# Minibinder variants against a DUF4376 protein

The target is a DUF4376 domain-containing protein from Bacteroidales.

Target sequence: MYWRDGFYSKPVDGGVEISMEYYKELLEGQDGGLLILEDETGIPVLRMYEPSIEELRIIKLQELEEYDRSSAVNTISIGGVSGWLDKATRVGLMNSISVEQESGRTETSIWLGDHRFIMPITEAVGILRQIEIYTVDCNNVTREHAAAIRGLRSKEDIEAYDFKTGYPDRPCFTV

Starting binder sequence: MTEREKAMKLIRANYIIGGTAILIARLEDGIRKGDGDNMEDARFYLAFAQKILAKLLVRLEAIKNAPN

Co-folded model of the target and the binder:
Amino acid sequence: MYWRDGFYSKPVDGGVEISMEYYKELLEGQDGGLLILEDETGIPVLRMYEPSIEELRIIKLQELEEYDRSSAVNTISIGGVSGWLDKATRVGLMNSISVEQESGRTETSIWLGDHRFIMPITEAVGILRQIEIYTVDCNNVTREHAAAIRGLRSKEDIEAYDFKTGYPDRPCFTV
Amino acid sequence: MTEREKAMKLIRANYIIGGTAILIARLEDGIRKGDGDNMEDARFYLAFAQKILAKLLVRLEAIKNAPN
Repeated sequence: MYWRDGFYSKPVDGGVEISMEYYKELLEGQDGGLLILEDETGIPVLRMYEPSIEELRIIKLQELEEYDRSSAVNTISIGGVSGWLDKATRVGLMNSISVEQESGRTETSIWLGDHRFIMPITEAVGILRQIEIYTVDCNNVTREHAAAIRGLRSKEDIEAYDFKTGYPDRPCFTV
Repeated sequence: MTEREKAMKLIRANYIIGGTAILIARLEDGIRKGDGDNMEDARFYLAFAQKILAKLLVRLEAIKNAPN
């Protein structure tokens, strides 16, 4: 049996001859989940699948994106209660508060999960503005990490990169 | 197992299955044409590859059906 980017039953130009027993060993290794790859001399060997540098970079960037969307980043505290107000909720609150203020109201409610916080409209607007700055800062950190990961040139550096650093402290509001 | 781990196992399994299928096709063609010096060896190579392919297909189904 002969190997040159695959098995051949007859000699091939630039191919390596292998025994019947080694052929069996290679195929049994594939049944076990190993790949048949060539070493530096063109001899077929069993190797565990090794992701390329680009595959590792893509995986790291995906993990960063998941972290950015997670409760590790998307988090605030109001009156000792932890939670999050997503973008759609914050936009809706700014709109509803604007209408409440025009109607002559001086107070509004912010709900964090099932917890209601009644406060002056000026305080609620201040909280929503501070959350927006927090999200801008988080987005800039995530983008800086993404740029750094894209610039890494080795598997070791990509695997070791810690993207959980540099994020601002979660906003905490006393009401 | 995560959806990412399952996807990677499926890609690897399909790659190995594809390579084994090509090997089987080459051996079948060579036996049909009478190519090579030893038809008994060629038949052994073919039978062994077919046995491994059968196992790989069982493993592929196990990966597809693995719980997340």

Every structure and every effect on binding described here comes from computational prediction, not from measurement.

## Mutant 1

Q: In the binder's first helix, R4 rests against target I59 and R12 against target Y49. What does R4K/R12I do?

A: It is predicted to weaken binding, so the starting design remains the parent sequence. The mutant cannot be placed reliably on the target, and neither edit can be blamed individually.

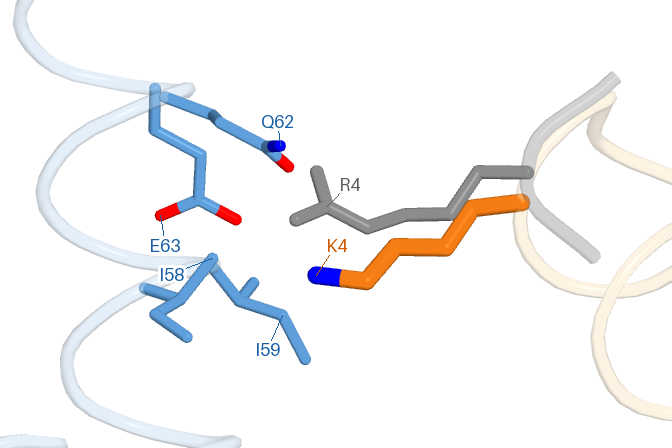
R4K overlaid on the parent's pose, with the old side chain in gray, the new one in orange and target I58, I59, Q62 and E63 in blue. Only one of the repeated predictions is pictured each time, with dashes for its possible hydrogen bonds; the discussion ignores those that don't recur across predictions.

## Mutant 2

Q: Binder F48, in the second helix, lies against target Y23, K24, L27 and E28. How does F48I fare?

A: This is a poorer predicted binder and is set aside. Its position on the target is uncertain. Isoleucine is still hydrophobic, but probably cannot cover the surface that a flat aromatic ring spans.

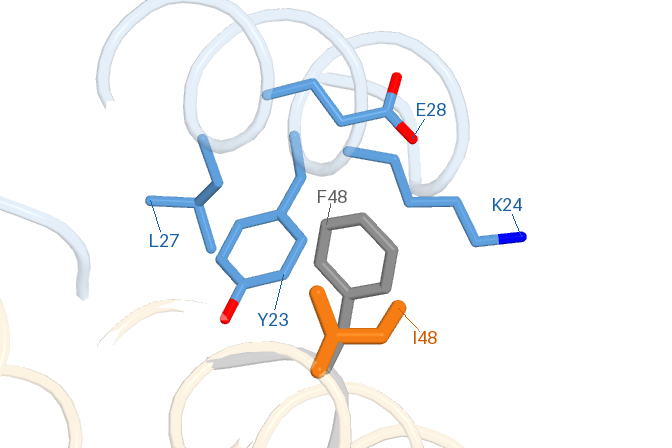
F48I overlaid on the parent's pose, beside target Y23, K24, L27 and E28.

## Mutant 3

Q: Binder F48 covers target Y23, K24, L27 and E28, while L56, farther along the same binder helix, grazes target Q30 and D31. What follows from F48M/L56Q?

A: The pair is computed to be unfavorable and is dropped. No dependable bound arrangement emerges. Flexible methionine may be a poor substitute for a rigid ring, although L56Q could also contribute.

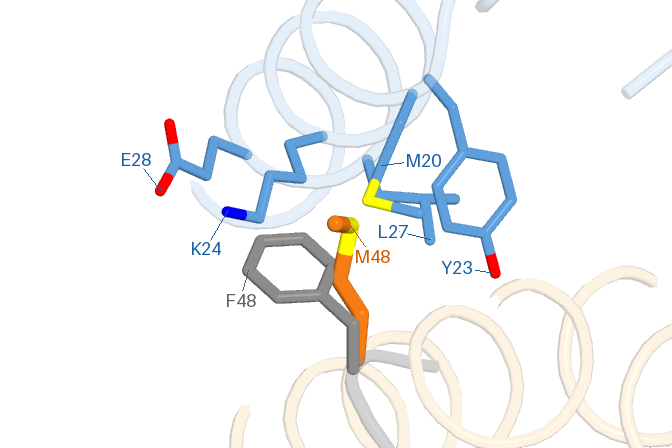
F48M overlaid on the parent's pose, among target M20, Y23, K24, L27 and E28.

## Mutant 4

Q: Binder Y45 touches target M1, M20 and Y23 and has a backbone hydrogen bond with Y23. One turn away, binder F48 meets target Y23, K24, L27 and E28. What about Y45W/F48D?

A: The mutant is expected to be a weaker binder, and the parent sequence stays. Its contacts cannot be assigned with confidence. Burying a charged aspartate is plausibly costly, and the bulkier tryptophan may add to the problem.

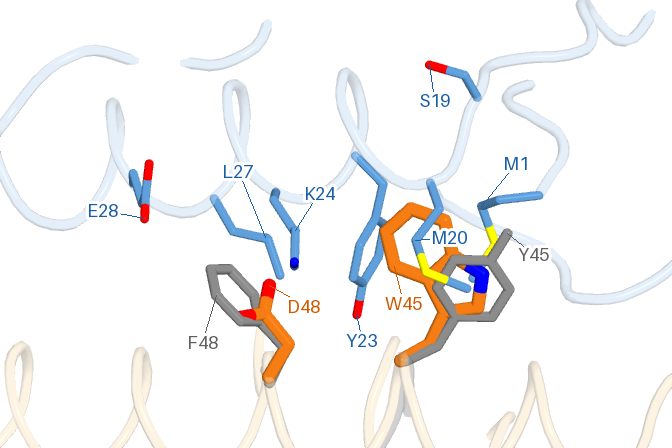
Y45W/F48D overlaid on the parent's pose, near target M1, M20, Y23, K24, L27 and E28.

## Mutant 5

Q: Binder R4 leans on target I59, and binder F48 on target Y23, K24, L27 and E28. How does R4E/F48Q compare?

A: Binding is predicted to weaken, so neither edit is kept. The modelled complex is too uncertain to read. Reversing the charge at position 4, replacing the ring with a polar amide, or both may be responsible.

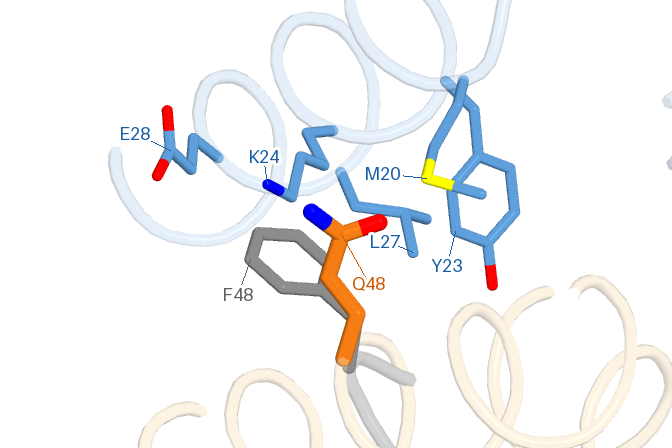
F48Q overlaid on the parent's pose, facing target M20, Y23, K24, L27 and E28.

## Mutant 6

Q: Binder R12 sits against the ring of target Y49. What is the effect of R12V?

A: It is predicted to strengthen binding and enters the parent sequence. V12 keeps the contact with target Y49 and adds target G33, suggesting that a compact nonpolar group suits this spot better than a long charged one. The similar isoleucine in mutant 1 may have been too large, or R4K may have caused that loss.

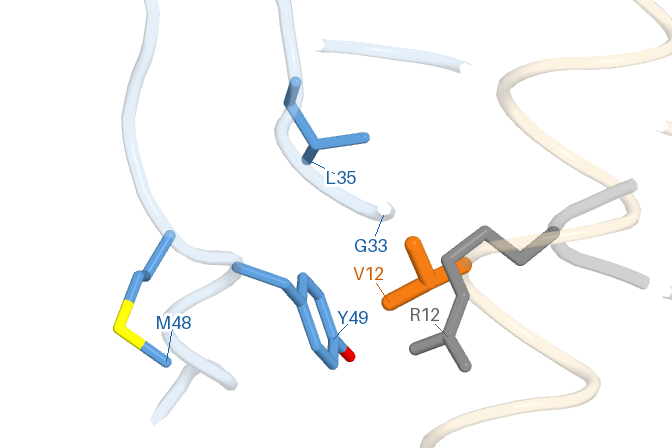
R12V with target G33, L35, M48 and Y49.

## Mutant 7

Q: Binder R4 now lies near the like-charged target K60. Binder R26, late in the first helix, hydrogen-bonds to the backbone of target F7 and rests on target Y8. What does R4K/R26H do?

A: It makes a far poorer predicted binder and is discarded. No trustworthy placement is found. Histidine probably lacks the reach to replace arginine at the target loop, though its effect cannot be separated from that of R4K.

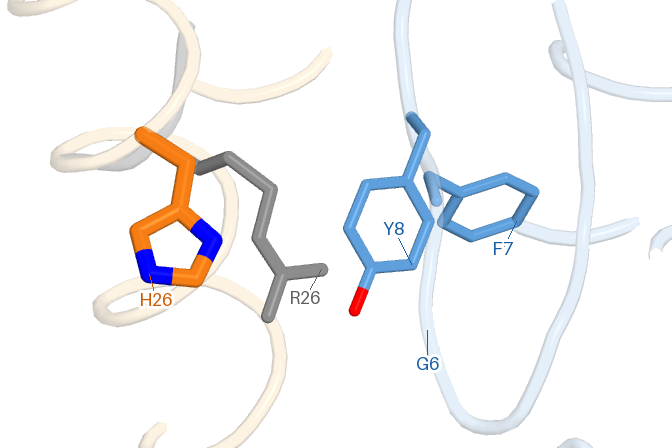
R26H overlaid on the parent's pose, next to target G6, F7 and Y8.

## Mutant 8

Q: Binder L27, in the first helix, brushes target M1, S9 and Y23. Binder F44, in the second, contacts target M20 and K24. What comes of L27M/F44R?

A: The combination is computed to be unfavorable and is not retained. M27 only skims target M1 and Y23, and R44 hardly reaches target M20. Binder D41 also loses target M20, while binder M8 gains target I59. Looser packing around target M20 may explain the result.

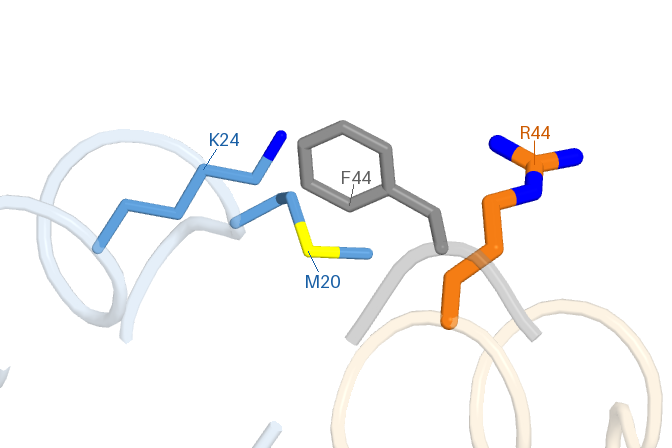
F44R with target M20 and K24.

## Mutant 9

Q: Binder R4 is close to target K60, and binder R26 holds the target's F7 backbone and Y8. How does R4N/R26A fare?

A: It is predicted to weaken binding greatly, leaving the parent sequence unchanged. The binding geometry is unresolved. Alanine has no side-chain donor to replace the hydrogen bond of R26, a likely cost, but R4N may share responsibility.

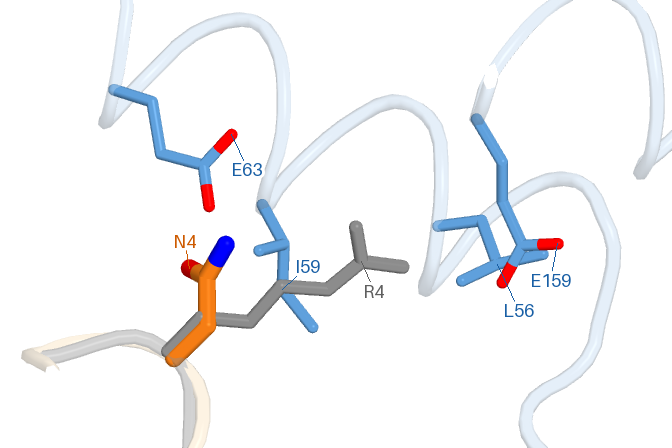
R4N overlaid on the parent's pose, near target L56, I59, E63 and E159.

## Mutant 10

Q: The ring of binder F48 spans target Y23, K24, L27 and E28. What happens with F48G?

A: A much weaker binder is expected, so F48 stays. The mutant has no well-defined position on the target. Glycine removes the whole side chain and tends to destabilize helices, which may be why the penalty is so large.

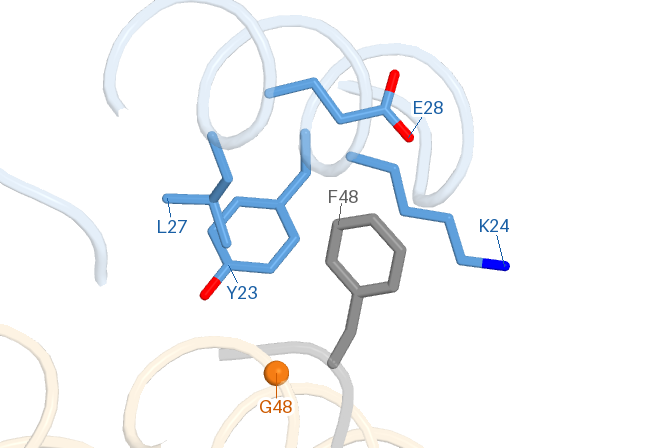
F48G with target Y23, K24, L27 and E28.

## Mutant 11

Q: In the binder's first helix, Y15 makes only glancing contact with target L35, and G30 has no consistent partner. What does Y15K/G30T do?

A: The pair is computed to be favorable, and both edits join the parent sequence. K15 lies along target L35 and forms a salt bridge with target E55, while T30 hydrogen-bonds to target S9. Binder M8 trades target P51 for I59, and binder D35 settles against target K10. Either new polar link could account for the gain.

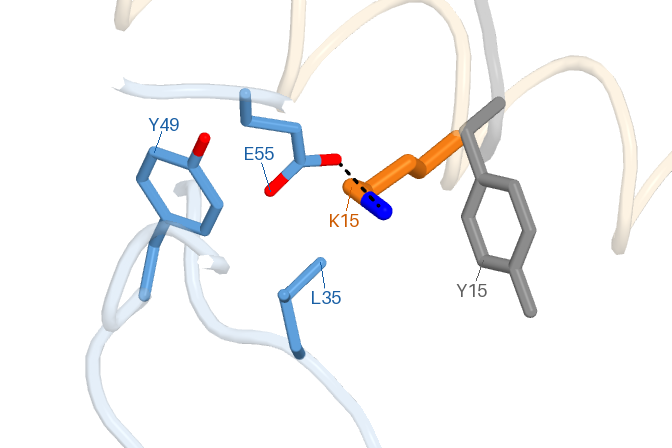
Y15K with target L35, Y49 and E55.

## Mutant 12

Q: Binder F44 rests on target M20 and K24. What does F44R do by itself?

A: Predicted binding is essentially unchanged, and the parent sequence keeps F44. R44 still contacts target M20 but brings a positive charge near target K24. Its long carbon stem may stand in for the ring. This points toward L27M as the liability in mutant 8, although the parent sequence was different there.

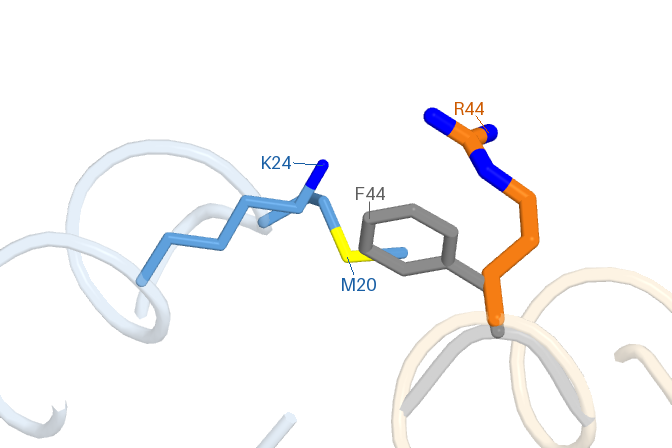
F44R beside target M20 and K24.

## Mutant 13

Q: Binder Y45 nestles among target M1, M20 and Y23, sharing a backbone hydrogen bond with the last. How does Y45W fare alone?

A: It is a poorer predicted binder, so Y45 remains. W45 keeps those neighbors and adds target S9, but the hydrogen bond disappears. Binder V12 and I16 lose target G33, and binder L23 loses target Y23. The larger ring seems to shift the interface, at a cost that new contacts from binder E3 to target E66 and binder V12 to target L35 do not repay.

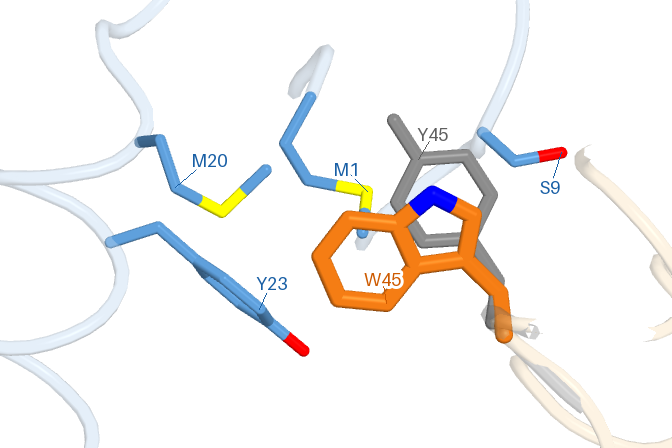
Y45W, with the old binder laid onto the new pose, among target M1, S9, M20 and Y23.

## Mutant 14

Q: Binder R4 now touches target I59 and forms salt bridges with target E63 and E159, close to target K60. Binder R26 hydrogen-bonds to the target's F7 backbone and Y8. What follows from R4Q/R26E?

A: The pair is computed to be strongly unfavorable and is rejected. No reliable complex is predicted. Neutral glutamine cannot form the salt bridges, and glutamate cannot donate hydrogen bonds as arginine does, so both sites may suffer.

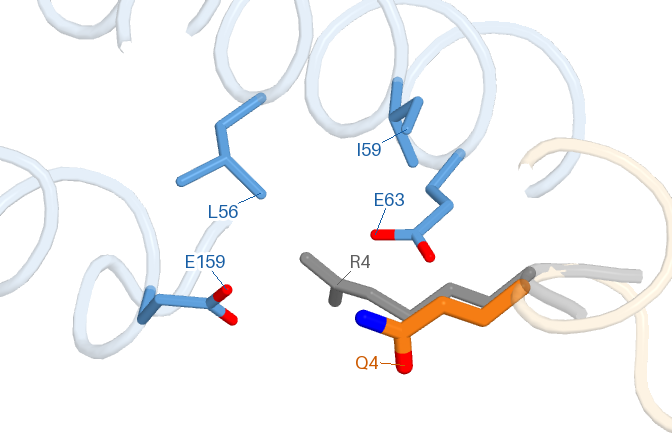
R4Q overlaid on the parent's pose, near target L56, I59, E63 and E159.

## Mutant 15

Q: In the binder's first helix, E3 just reaches target E66, and I16 lies against target Q30, G33 and L35. What is the effect of E3K/I16Q?

A: The mutant is expected to be a stronger binder and becomes the parent sequence. K3 meets target E66 in a salt bridge. Q16 stays against target Q30 and hydrogen-bonds to the backbone of target Q30 and L34, while binder K55 loses its packing against target D31. Better charge pairing and an amide that satisfies backbone groups are both plausible causes.

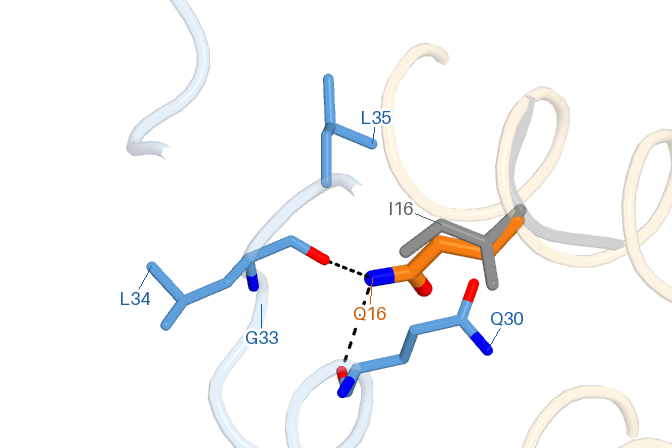
I16Q with target Q30, G33, L34 and L35.

## Mutant 16

Q: Binder R26 hydrogen-bonds to the target's F7 backbone and Y8, and its neighbor L27 lightly contacts target M1, S9 and Y23. What about R26P/L27A?

A: Binding is predicted to weaken sharply, and neither edit is carried forward. P26 touches only target G6, and A27 has no lasting contact. The binder also loses the links from V12 to target G33, T30 to target S9 and D41 to target M20. It gains others, from Q16 to target L35, T20 to target Q30 and R59 to target D31. Losing arginine's hydrogen bonds probably matters, and proline may distort the helix, but L27A could contribute too.

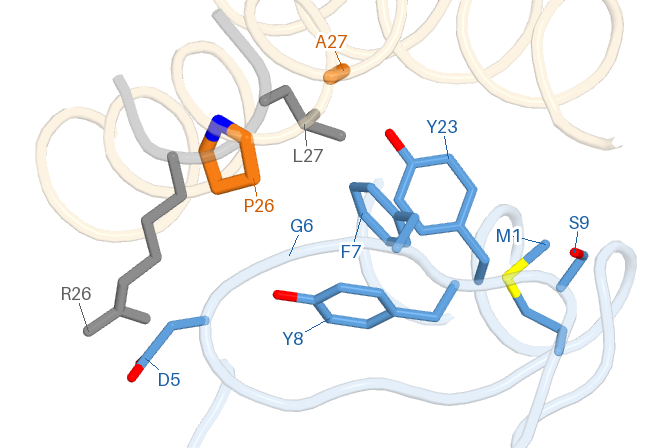
R26P/L27A with target M1, G6, F7, Y8, S9 and Y23.

## Mutant 17

Q: Binder A7, in the first helix, grazes target I59 and Q62. Binder I52, in the second, rests on target L27 and E28. What does A7K/I52S do?

A: It gives a better predicted binder, and both edits are kept. K7 lies along target I59 and Q62 and takes over the salt bridge with target E66 from binder K3. S52 hydrogen-bonds to target D31. Target Q30 gains a hydrogen bond from binder T20 and packing from binder L56, while binder V12 loses target G33. The benefit may come from lysine's reach, from a closer fit around the small serine, or from both.

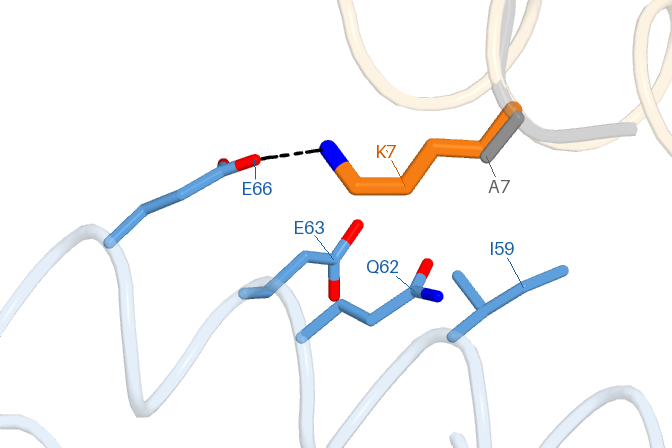
A7K with target I59, Q62, E63 and E66.

## The resulting design

The best design in the series carries E3K/A7K/R12V/Y15K/I16Q/G30T/I52S. It is expected to be a far stronger binder than the starting design, and its interface is predicted with confidence.

Final binder sequence: MTKREKKMKLIVANKQIGGTAILIARLEDTIRKGDGDNMEDARFYLAFAQKSLAKLLVRLEAIKNAPN

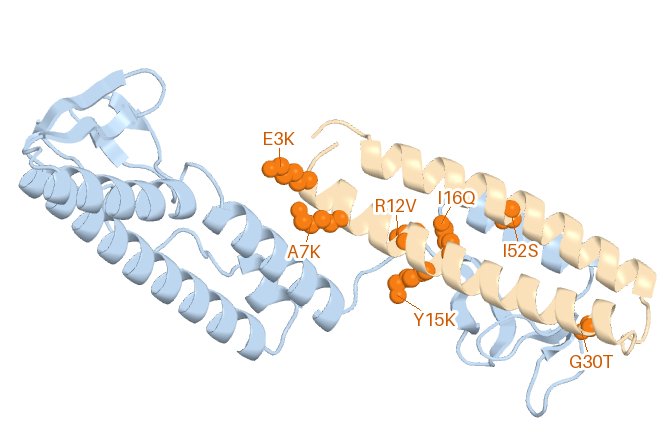
The whole final complex, with the target in pale blue, the binder in pale orange and the side chains that differ from the start as orange spheres.

## What this target wants from a binder

The predictions favor an aromatic core on the binder's second helix, with F48 across target Y23, K24, L27 and E28, and Y45 against target M1, M20 and Y23. Binder position 44 is more forgiving and tolerates arginine.

On the first helix, they favor positive side chains facing the target's acids: R4 toward target E63 and E159, K7 toward target E66, and K15 toward target E55. A compact valine at binder position 12 suits target L35 and Y49, and it is the only favorable edit tested alone.

Hydrogen-bonding side chains complete the modelled interface: R26 to target F7 and Y8, T30 to target S9, Q16 to the backbone of target Q30 and L34, and S52 to target D31. Every mutant lacking binder R26 is a far poorer predicted binder, although each carries a second edit.

The predictions argue against removing the binder's ring at position 48, enlarging Y45 to tryptophan or replacing R26. They also suggest caution at binder R4 and L27, whose replacements appear only in pairs computed to be unfavorable.